# Substitutions in a nanobody against a metal ABC transporter ATPase

This site asks a binder to cover nonpolar patches while satisfying the charges scattered among them. It lies largely on beta strands, where leucine, isoleucine and proline sit beside acids, arginine and histidine, with loops and a helix at the edge. The target is a metal ABC transporter ATPase from Paraburkholderia phenazinium, possibly just one domain of it.

Target sequence: MGIHMQITYVGFAGSAQIESAAAVQFVRLERFGHAIAGCHLAIEALRERPALLARVSAASADAIGGMFGPRLLFDARLDLIARDGDLVPVEHCMHADPNVAVRTAFDKAERQLECGAVGARH

Starting nanobody: QVQLVESGGGSVQAGGSLRLSCAASGSDLRVYVMGWYRQAPGKQRELVAAIFDTGFTYYADFVKGRFTISRDNAKNTVYLQMNSLKPEDTAVYYCKAFAYSGDVSGSSYQYWGQGTQVTVSS

The two are predicted to dock like this:
Amino acid sequence: MGIHMQITYVGFAGSAQIESAAAVQFVRLERFGHAIAGCHLAIEALRERPALLARVSAASADAIGGMFGPRLLFDARLDLIARDGDLVPVEHCMHADPNVAVRTAFDKAERQLECGAVGARH
Amino acid sequence: QVQLVESGGGSVQAGGSLRLSCAASGSDLRVYVMGWYRQAPGKQRELVAAIFDTGFTYYADFVKGRFTISRDNAKNTVYLQMNSLKPEDTAVYYCKAFAYSGDVSGSSYQYWGQGTQVTVSS
Repeated sequence: MGIHMQITYVGFAGSAQIESAAAVQFVRLERFGHAIAGCHLAIEALRERPALLARVSAASADAIGGMFGPRLLFDARLDLIARDGDLVPVEHCMHADPNVAVRTAFDKAERQLECGAVGARH
Repeated sequence: QVQLVESGGGSVQAGGSLRLSCAASGSDLRVYVMGWYRQAPGKQRELVAAIFDTGFTYYADFVKGRFTISRDNAKNTVYLQMNSLKPEDTAVYYCKAFAYSGDVSGSSYQYWGQGTQVTVSS
């Protein structure tokens, strides 16, 4: 049984680079195909929200100020679809570089799956 | 705080149809996924269908083709149209919302409705 990924972009058009980065990360989840049927990755561009500044790490703040200005972050939301009938949210990740946000979300998903966190907390 | 109220359950003969509704109200939290779950006596609660704020929809394998999830944003309501009902569809159906704050906390929250009974007779 294979697994599938759906990617959705919110607030921007996406890019071939982001698509490729996500596809590379998705390979890491294929070994869990007997536990999950797939995942949905939503990547949202976030702008000028006061709350965003408090969530940004020092390294991310430097990148925002240098590359994109203080106005743009990317939030990578990853939801796993378990074969046993539940959505399993993974802690989402914010970063000024969307490729880093995506990679970090999949790092967390892989750790969660490796730890046997089957069936999200109810 | 998000409050969910399900309606539309009842008794129907096999092959019949029902339309469940889930009206959401309350809180300044951002609801990004709405889902229908069901629990039959003696069984674990299982995902039936989900609709994401991005428009992506997911259906469990056992209901694909018979059920349709939809959203009416003006009424803040999610629907589950259930056709070709079978006795094994008998269960309490729950609406679930996945939400998070748009502020610095970024915390994810899950809210359940109280459930609505669906009974399908042979």

All structures and outcomes here were computed by a model that rated each variant's interface, and none was measured. Numbering is sequential along each chain and follows no antibody scheme. Every trial changed the nanobody and was compared with the parent, the best design at that point.

## Trial 1: R to G at position 30, F to L at position 52

The variant ranked worse. In the parent, R30 of CDR1 formed a salt bridge with the target's E44, despite lying near the like-charged R77. F52 of CDR2 rested against the target's H40 and D79. Glycine gives up the charge and leucine the flat ring, so either could have cost support, but the variant's placement was too uncertain to tell.

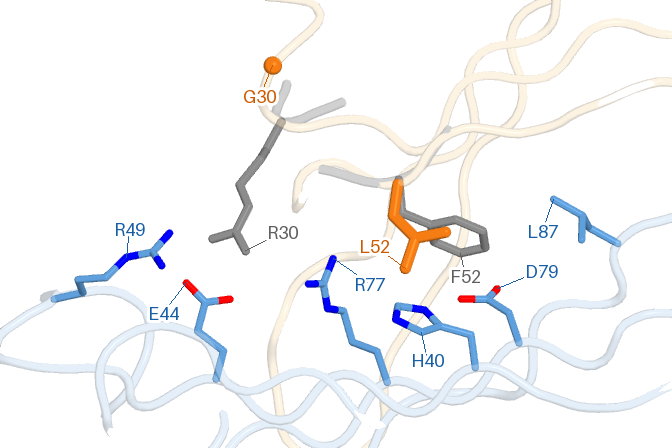
R to G at position 30 and F to L at position 52, overlaid on the parent's pose near target H40, E44, R77 and D79, with old side chains gray, new ones orange and target residues blue. Only one of the repeated predictions is pictured each time, with dashes for its possible hydrogen bonds; the text follows the consensus of the predictions, so the two can differ.

## Trial 2: D to Q at position 53, F to H at position 56

Predicted binding weakened. Both positions are in CDR2, where D53 had paired with the target's R77 and F56 had lain against its Q6 and H40. Glutamine cannot form a salt bridge, and histidine offers a smaller, more polar ring. The model found no reliable arrangement for the complex.

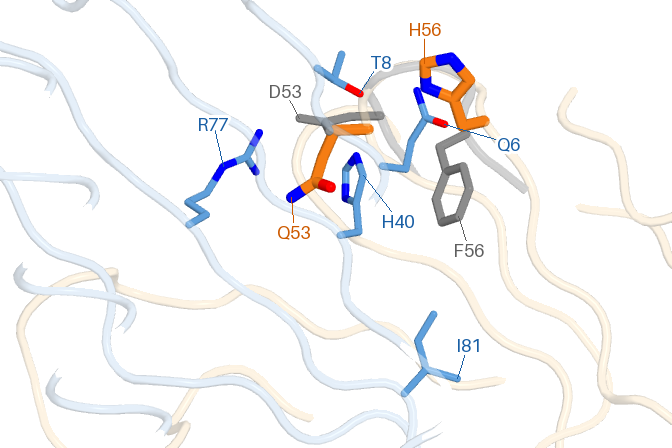
D to Q at position 53 and F to H at position 56, overlaid on the parent's pose near target Q6, H40 and R77.

## Trial 3: F to L at position 52, Y to I at position 58

This pair also ranked below the parent. It removed two CDR2 rings, one covering the target's H40 and D79 and the other its I81. Both replacements were hydrophobic, which suggests that shape or reach mattered, although the new contacts were unresolved.

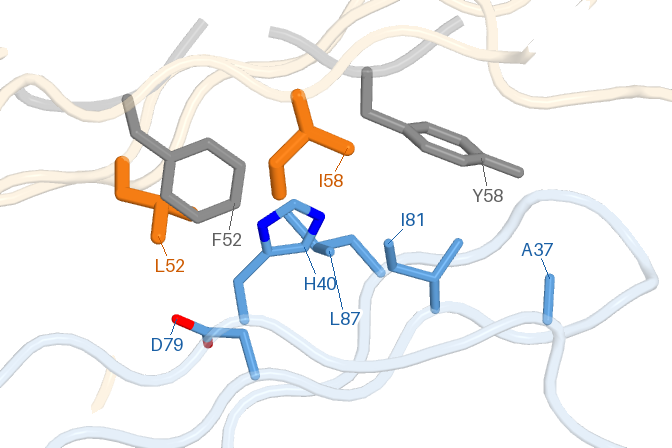
F to L at position 52 and Y to I at position 58, with target H40, D79, I81 and L87.

## Trial 4: F to S at position 56, Y to F at position 58

The variant was predicted to bind more weakly. Phenylalanine kept a ring available for the target's I81, whereas serine left little to cover its Q6 and H40. Serine was the more drastic substitution, but with two changes and an unsettled pose, this trial could not separate their effects.

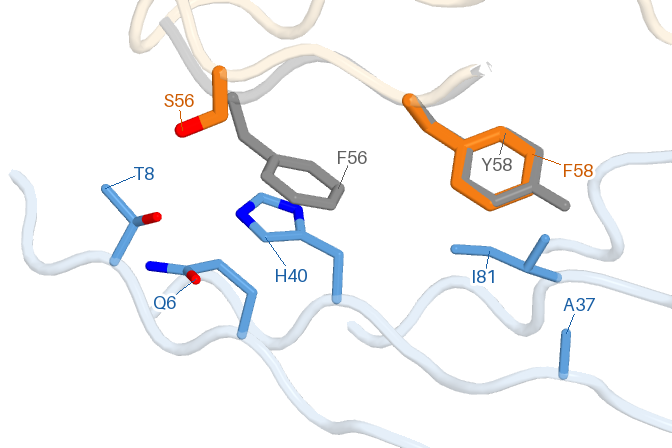
F to S at position 56 and Y to F at position 58, overlaid on the parent's pose near target Q6, H40 and I81.

## Trial 5: D to N at position 53, K to I at position 96

The ranking fell. D53 and K96, the latter at the base of CDR3, had formed salt bridges with the target's R77 and D86 respectively. Asparagine preserves shape without charge, and isoleucine offers an acid nothing polar. Losing these pairings may explain why the model could no longer place the nanobody with confidence.

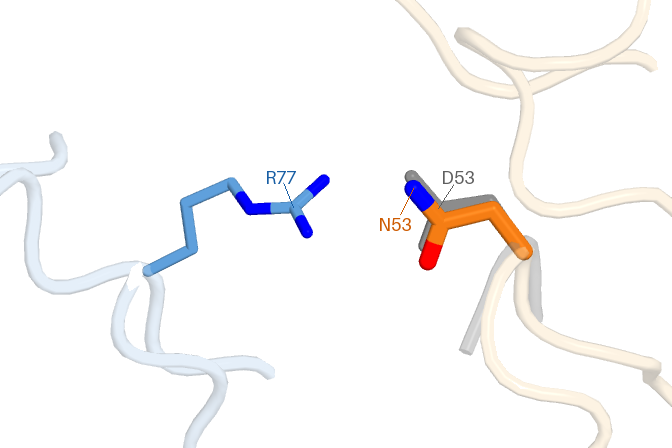
D to N at position 53, overlaid on the parent's pose beside target R77.

## Trial 6: G to S at positions 102 and 106

These CDR3 substitutions ranked worse. G102 had made no consistent contact, while the backbone of G106 hydrogen-bonded to the target's H92. Glycine allows backbone angles that are difficult for serine, so the loop may have been disturbed, though its new position was uncertain.

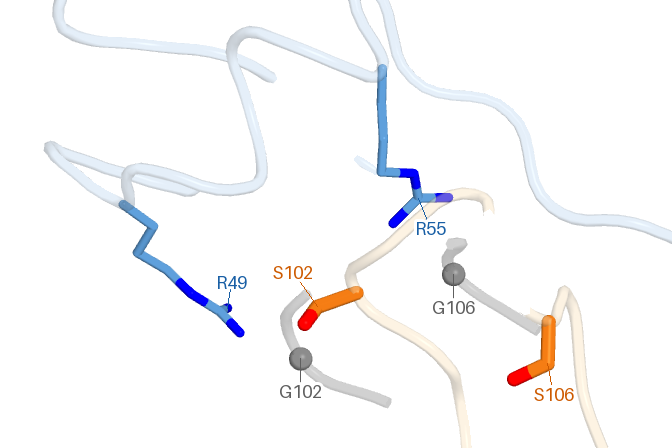
G to S at positions 102 and 106, overlaid on the parent's pose near target R49 and R55.

## Trial 7: D to T at position 28, S to D at position 101, V to G at position 104

The variant was predicted to bind more tightly and became the parent. Position 28 in CDR1 and position 101 in CDR3 had no persistent target contact before or after. G104 grazed the target's M94, where valine had made no lasting contact. So small a change does not explain the gain, and no single substitution could be credited.

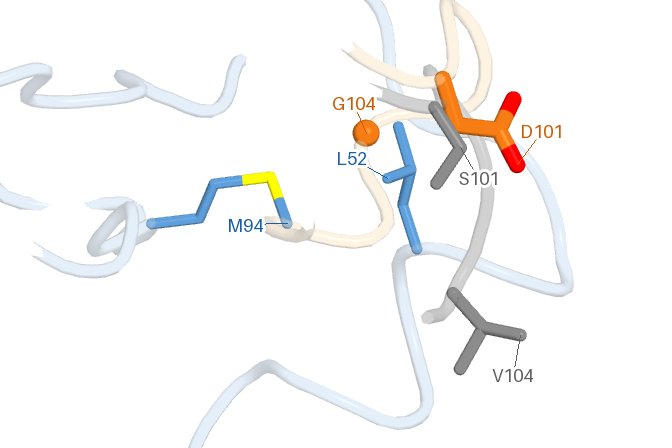
V to G at position 104 and S to D at position 101, with the old binder overlaid on the new pose near target L52 and M94.

## Trial 8: D to E at position 103, S to R at position 105, S to L at position 108

This set ranked worse than the new parent. D103 had brushed the target's R49 and S108 its P89, while S105 had no regular partner. All three substitutions enlarged CDR3 side chains, so crowding was possible, but the modelled complex was too uncertain to show it.

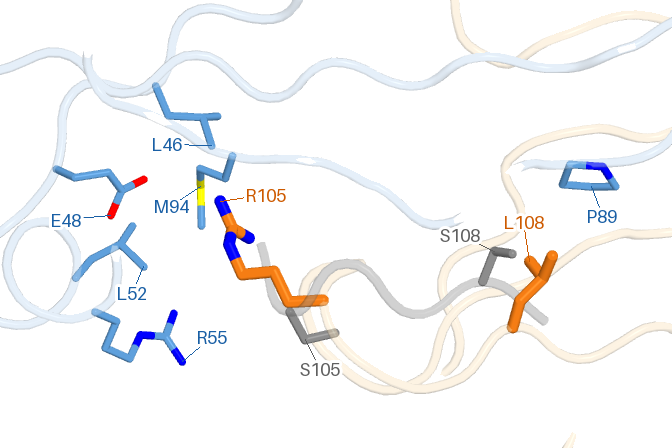
S to R at position 105 and S to L at position 108, with target L52, R55, P89 and M94.

## Trial 9: D to Q at position 53, Y to H at position 100

Predicted binding was far weaker, and the pose became unreliable. Glutamine again removed the charge facing the target's R77, and histidine shortened the CDR3 side chain that had leaned on the target's H92. Every variant that neutralized D53 ranked worse, but each carried another substitution.

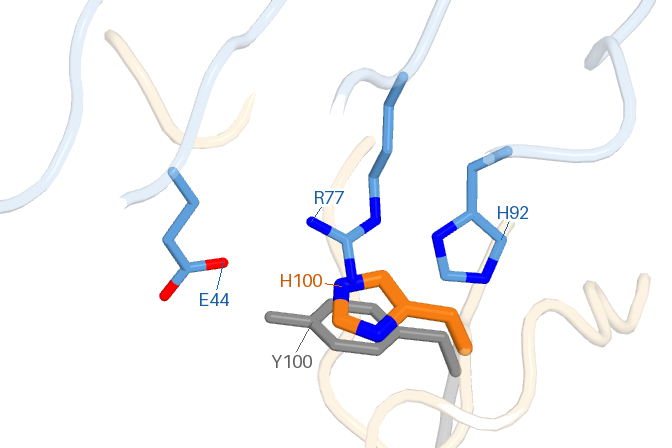
Y to H at position 100, with target E44, R77 and H92.

## Trial 10: F to M at position 52, D to E at position 103, G to F at position 104

The variant ranked far worse and had no well-defined placement. Methionine, like leucine earlier, lacked the ring that had covered the target's H40 and D79. D103 and G104 had only skimmed the target's R49 and M94, and larger residues there may have strained or crowded CDR3.

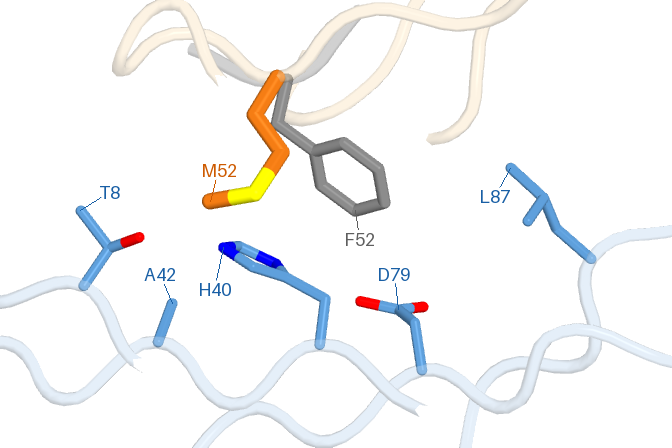
F to M at position 52, overlaid on the parent's pose near target H40, D79 and L87.

## Trial 11: Y to W at position 32, Y to V at position 58, F to I at position 98

The model predicted much weaker binding. Y32 of CDR1 had lightly touched the target's R77, D79 and P89, and tryptophan added bulk there. Valine and isoleucine replaced rings that had covered the target's I81 and its L87 and P89, respectively. A poorer fit was plausible, but no dependable structure emerged.

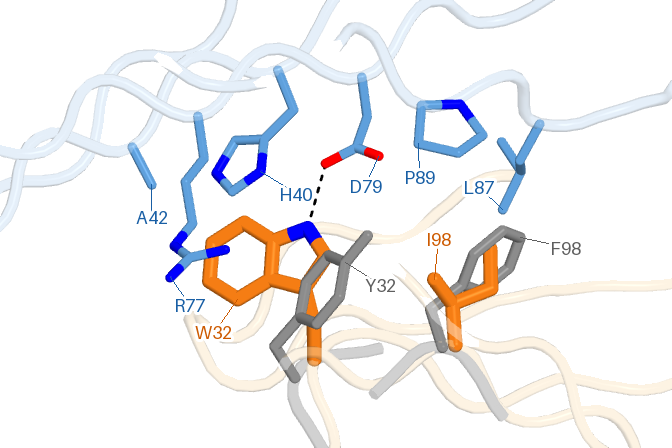
Y to W at position 32 and F to I at position 98, with target R77, D79, L87 and P89.

## Trial 12: F to S at position 56

On its own, this substitution ranked worse, showing that serine could account for a decline like that in trial 4. The new contacts were unresolved. Together with the histidine variant, the result suggested that the target's Q6 and H40 favored a broad, nonpolar ring against them.

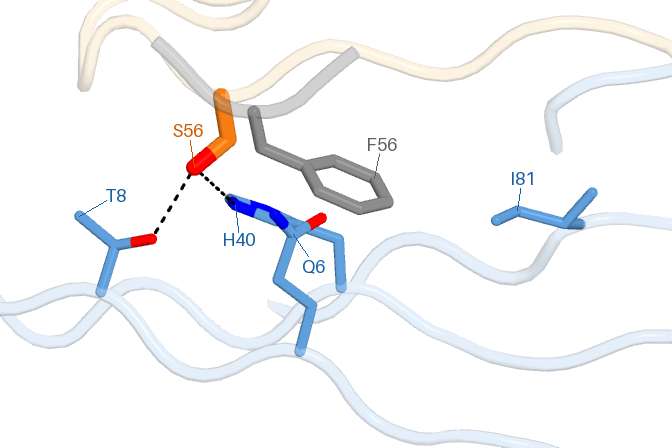
F to S at position 56, with target Q6, T8, H40 and I81.

## Trial 13: G to P at position 102

The variant ranked far better and was carried forward. In the parent, the backbone of G102 had hydrogen-bonded to the target's R49. Proline gave up that bond and made only light contact with R49, L52 and R55. Elsewhere, the nanobody's Y32 gained hydrogen bonds to the target's D79 and H92, and its S108 settled against the target's P89.

Proline restricts the backbone in a way that neither glycine nor serine does. It probably held CDR3 in a shape that let other residues fit better.

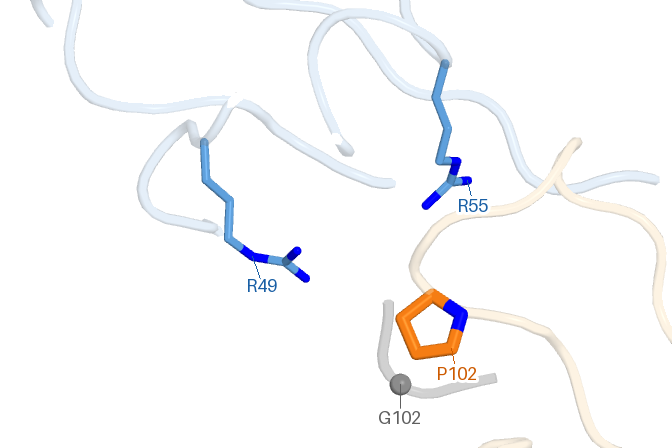
G to P at position 102, with target R49 and R55.

## Trial 14: F to W at position 98, G to D at position 104, S to N at position 105

These substitutions were predicted to bind far more weakly. W98 still covered the target's L87 and P89, and N105 added a hydrogen bond to the backbone of its M94. However, D104 lost the backbone hydrogen bond that G104 had made to the target's R55, and only grazed H92 and M94.

The nanobody's Y32 also lost its bond and packing with the target's H92, and framework Y37 lost a bond to the backbone of the target's L87. One new hydrogen bond apparently could not offset this wider disruption.

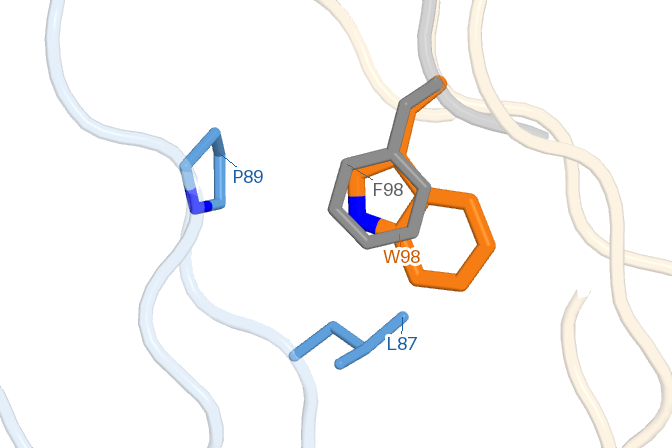
F to W at position 98, with target L87 and P89.

## Trial 15: S to V at positions 107 and 108

The pair ranked better and became the parent. V107 remained at the fringe of the target's E91, while V108 extended serine's contact with P89 to include H92. The nanobody's Y32 gained packing against the target's D79, although its T54 lost a hydrogen bond to the target's H40. Compact, nonpolar valine may suit the rings of P89 and H92, but neither substitution was tested alone.

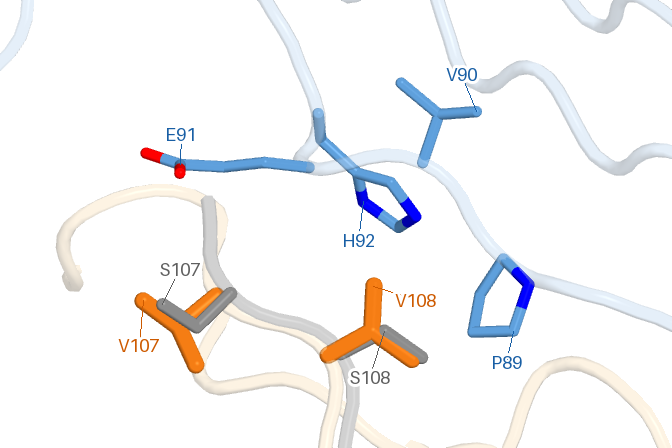
S to V at positions 107 and 108, with target P89, V90, E91 and H92.

## Trial 16: Q to L at position 110

The ranking was essentially unchanged, and the parent was kept. Both side chains rested on the target's P89, suggesting that this CDR3 contact did not depend on glutamine's amide.

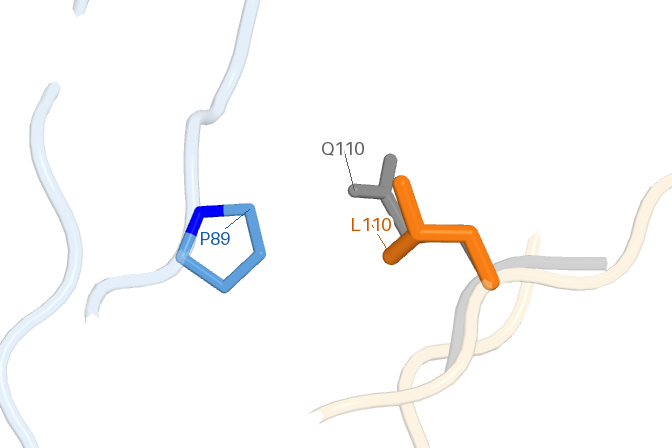
Q to L at position 110, with target P89.

## The resulting design

The best design came from trial 15. It carried T28, D101, P102, G104, V107 and V108, ranked far better than the start, and had a confidently predicted interface.

Final nanobody: QVQLVESGGGSVQAGGSLRLSCAASGSTLRVYVMGWYRQAPGKQRELVAAIFDTGFTYYADFVKGRFTISRDNAKNTVYLQMNSLKPEDTAVYYCKAFAYDPDGSGVVYQYWGQGTQVTVSS

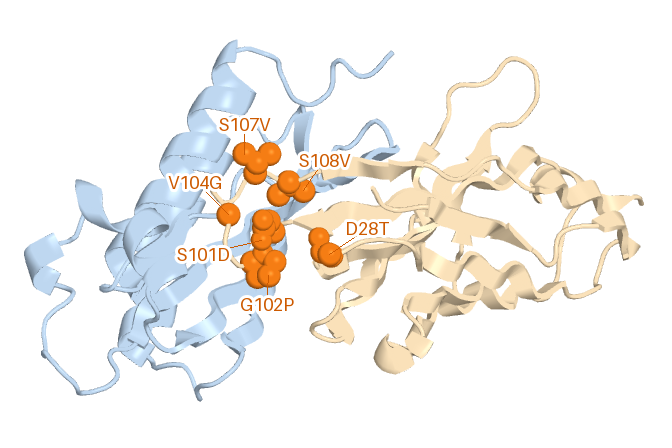
The whole final complex, with the target pale blue, the nanobody pale orange and side chains that differ from the start as orange spheres.

## What this target wants from a binder

The predictions favored aromatic cover for the strands: nanobody F52 and F56 around the target's H40, Y58 on its I81, and F98 on its L87 and P89. Only F56 was tested alone.

Polar partners mattered alongside those rings in the final model. Nanobody Y32 hydrogen-bonded to target D79 and H92, Y37 to D86, and Y100 to R77. Nanobody R30 and D103 formed salt bridges with target E44 and R49. The early salt bridges from D53 and K96 were absent, so their final value was uncertain.

In CDR3, the predictions favored proline at 102, valines at 107 and 108, and glycines at 104 and 106, whose backbones bonded to target R55 and H92. Position 110 accepted glutamine or leucine. Shrinking the interface rings, neutralizing paired charges and adding bulk at 103 to 105 all accompanied worse rankings, mostly in combination, and are the changes the predictions suggest avoiding.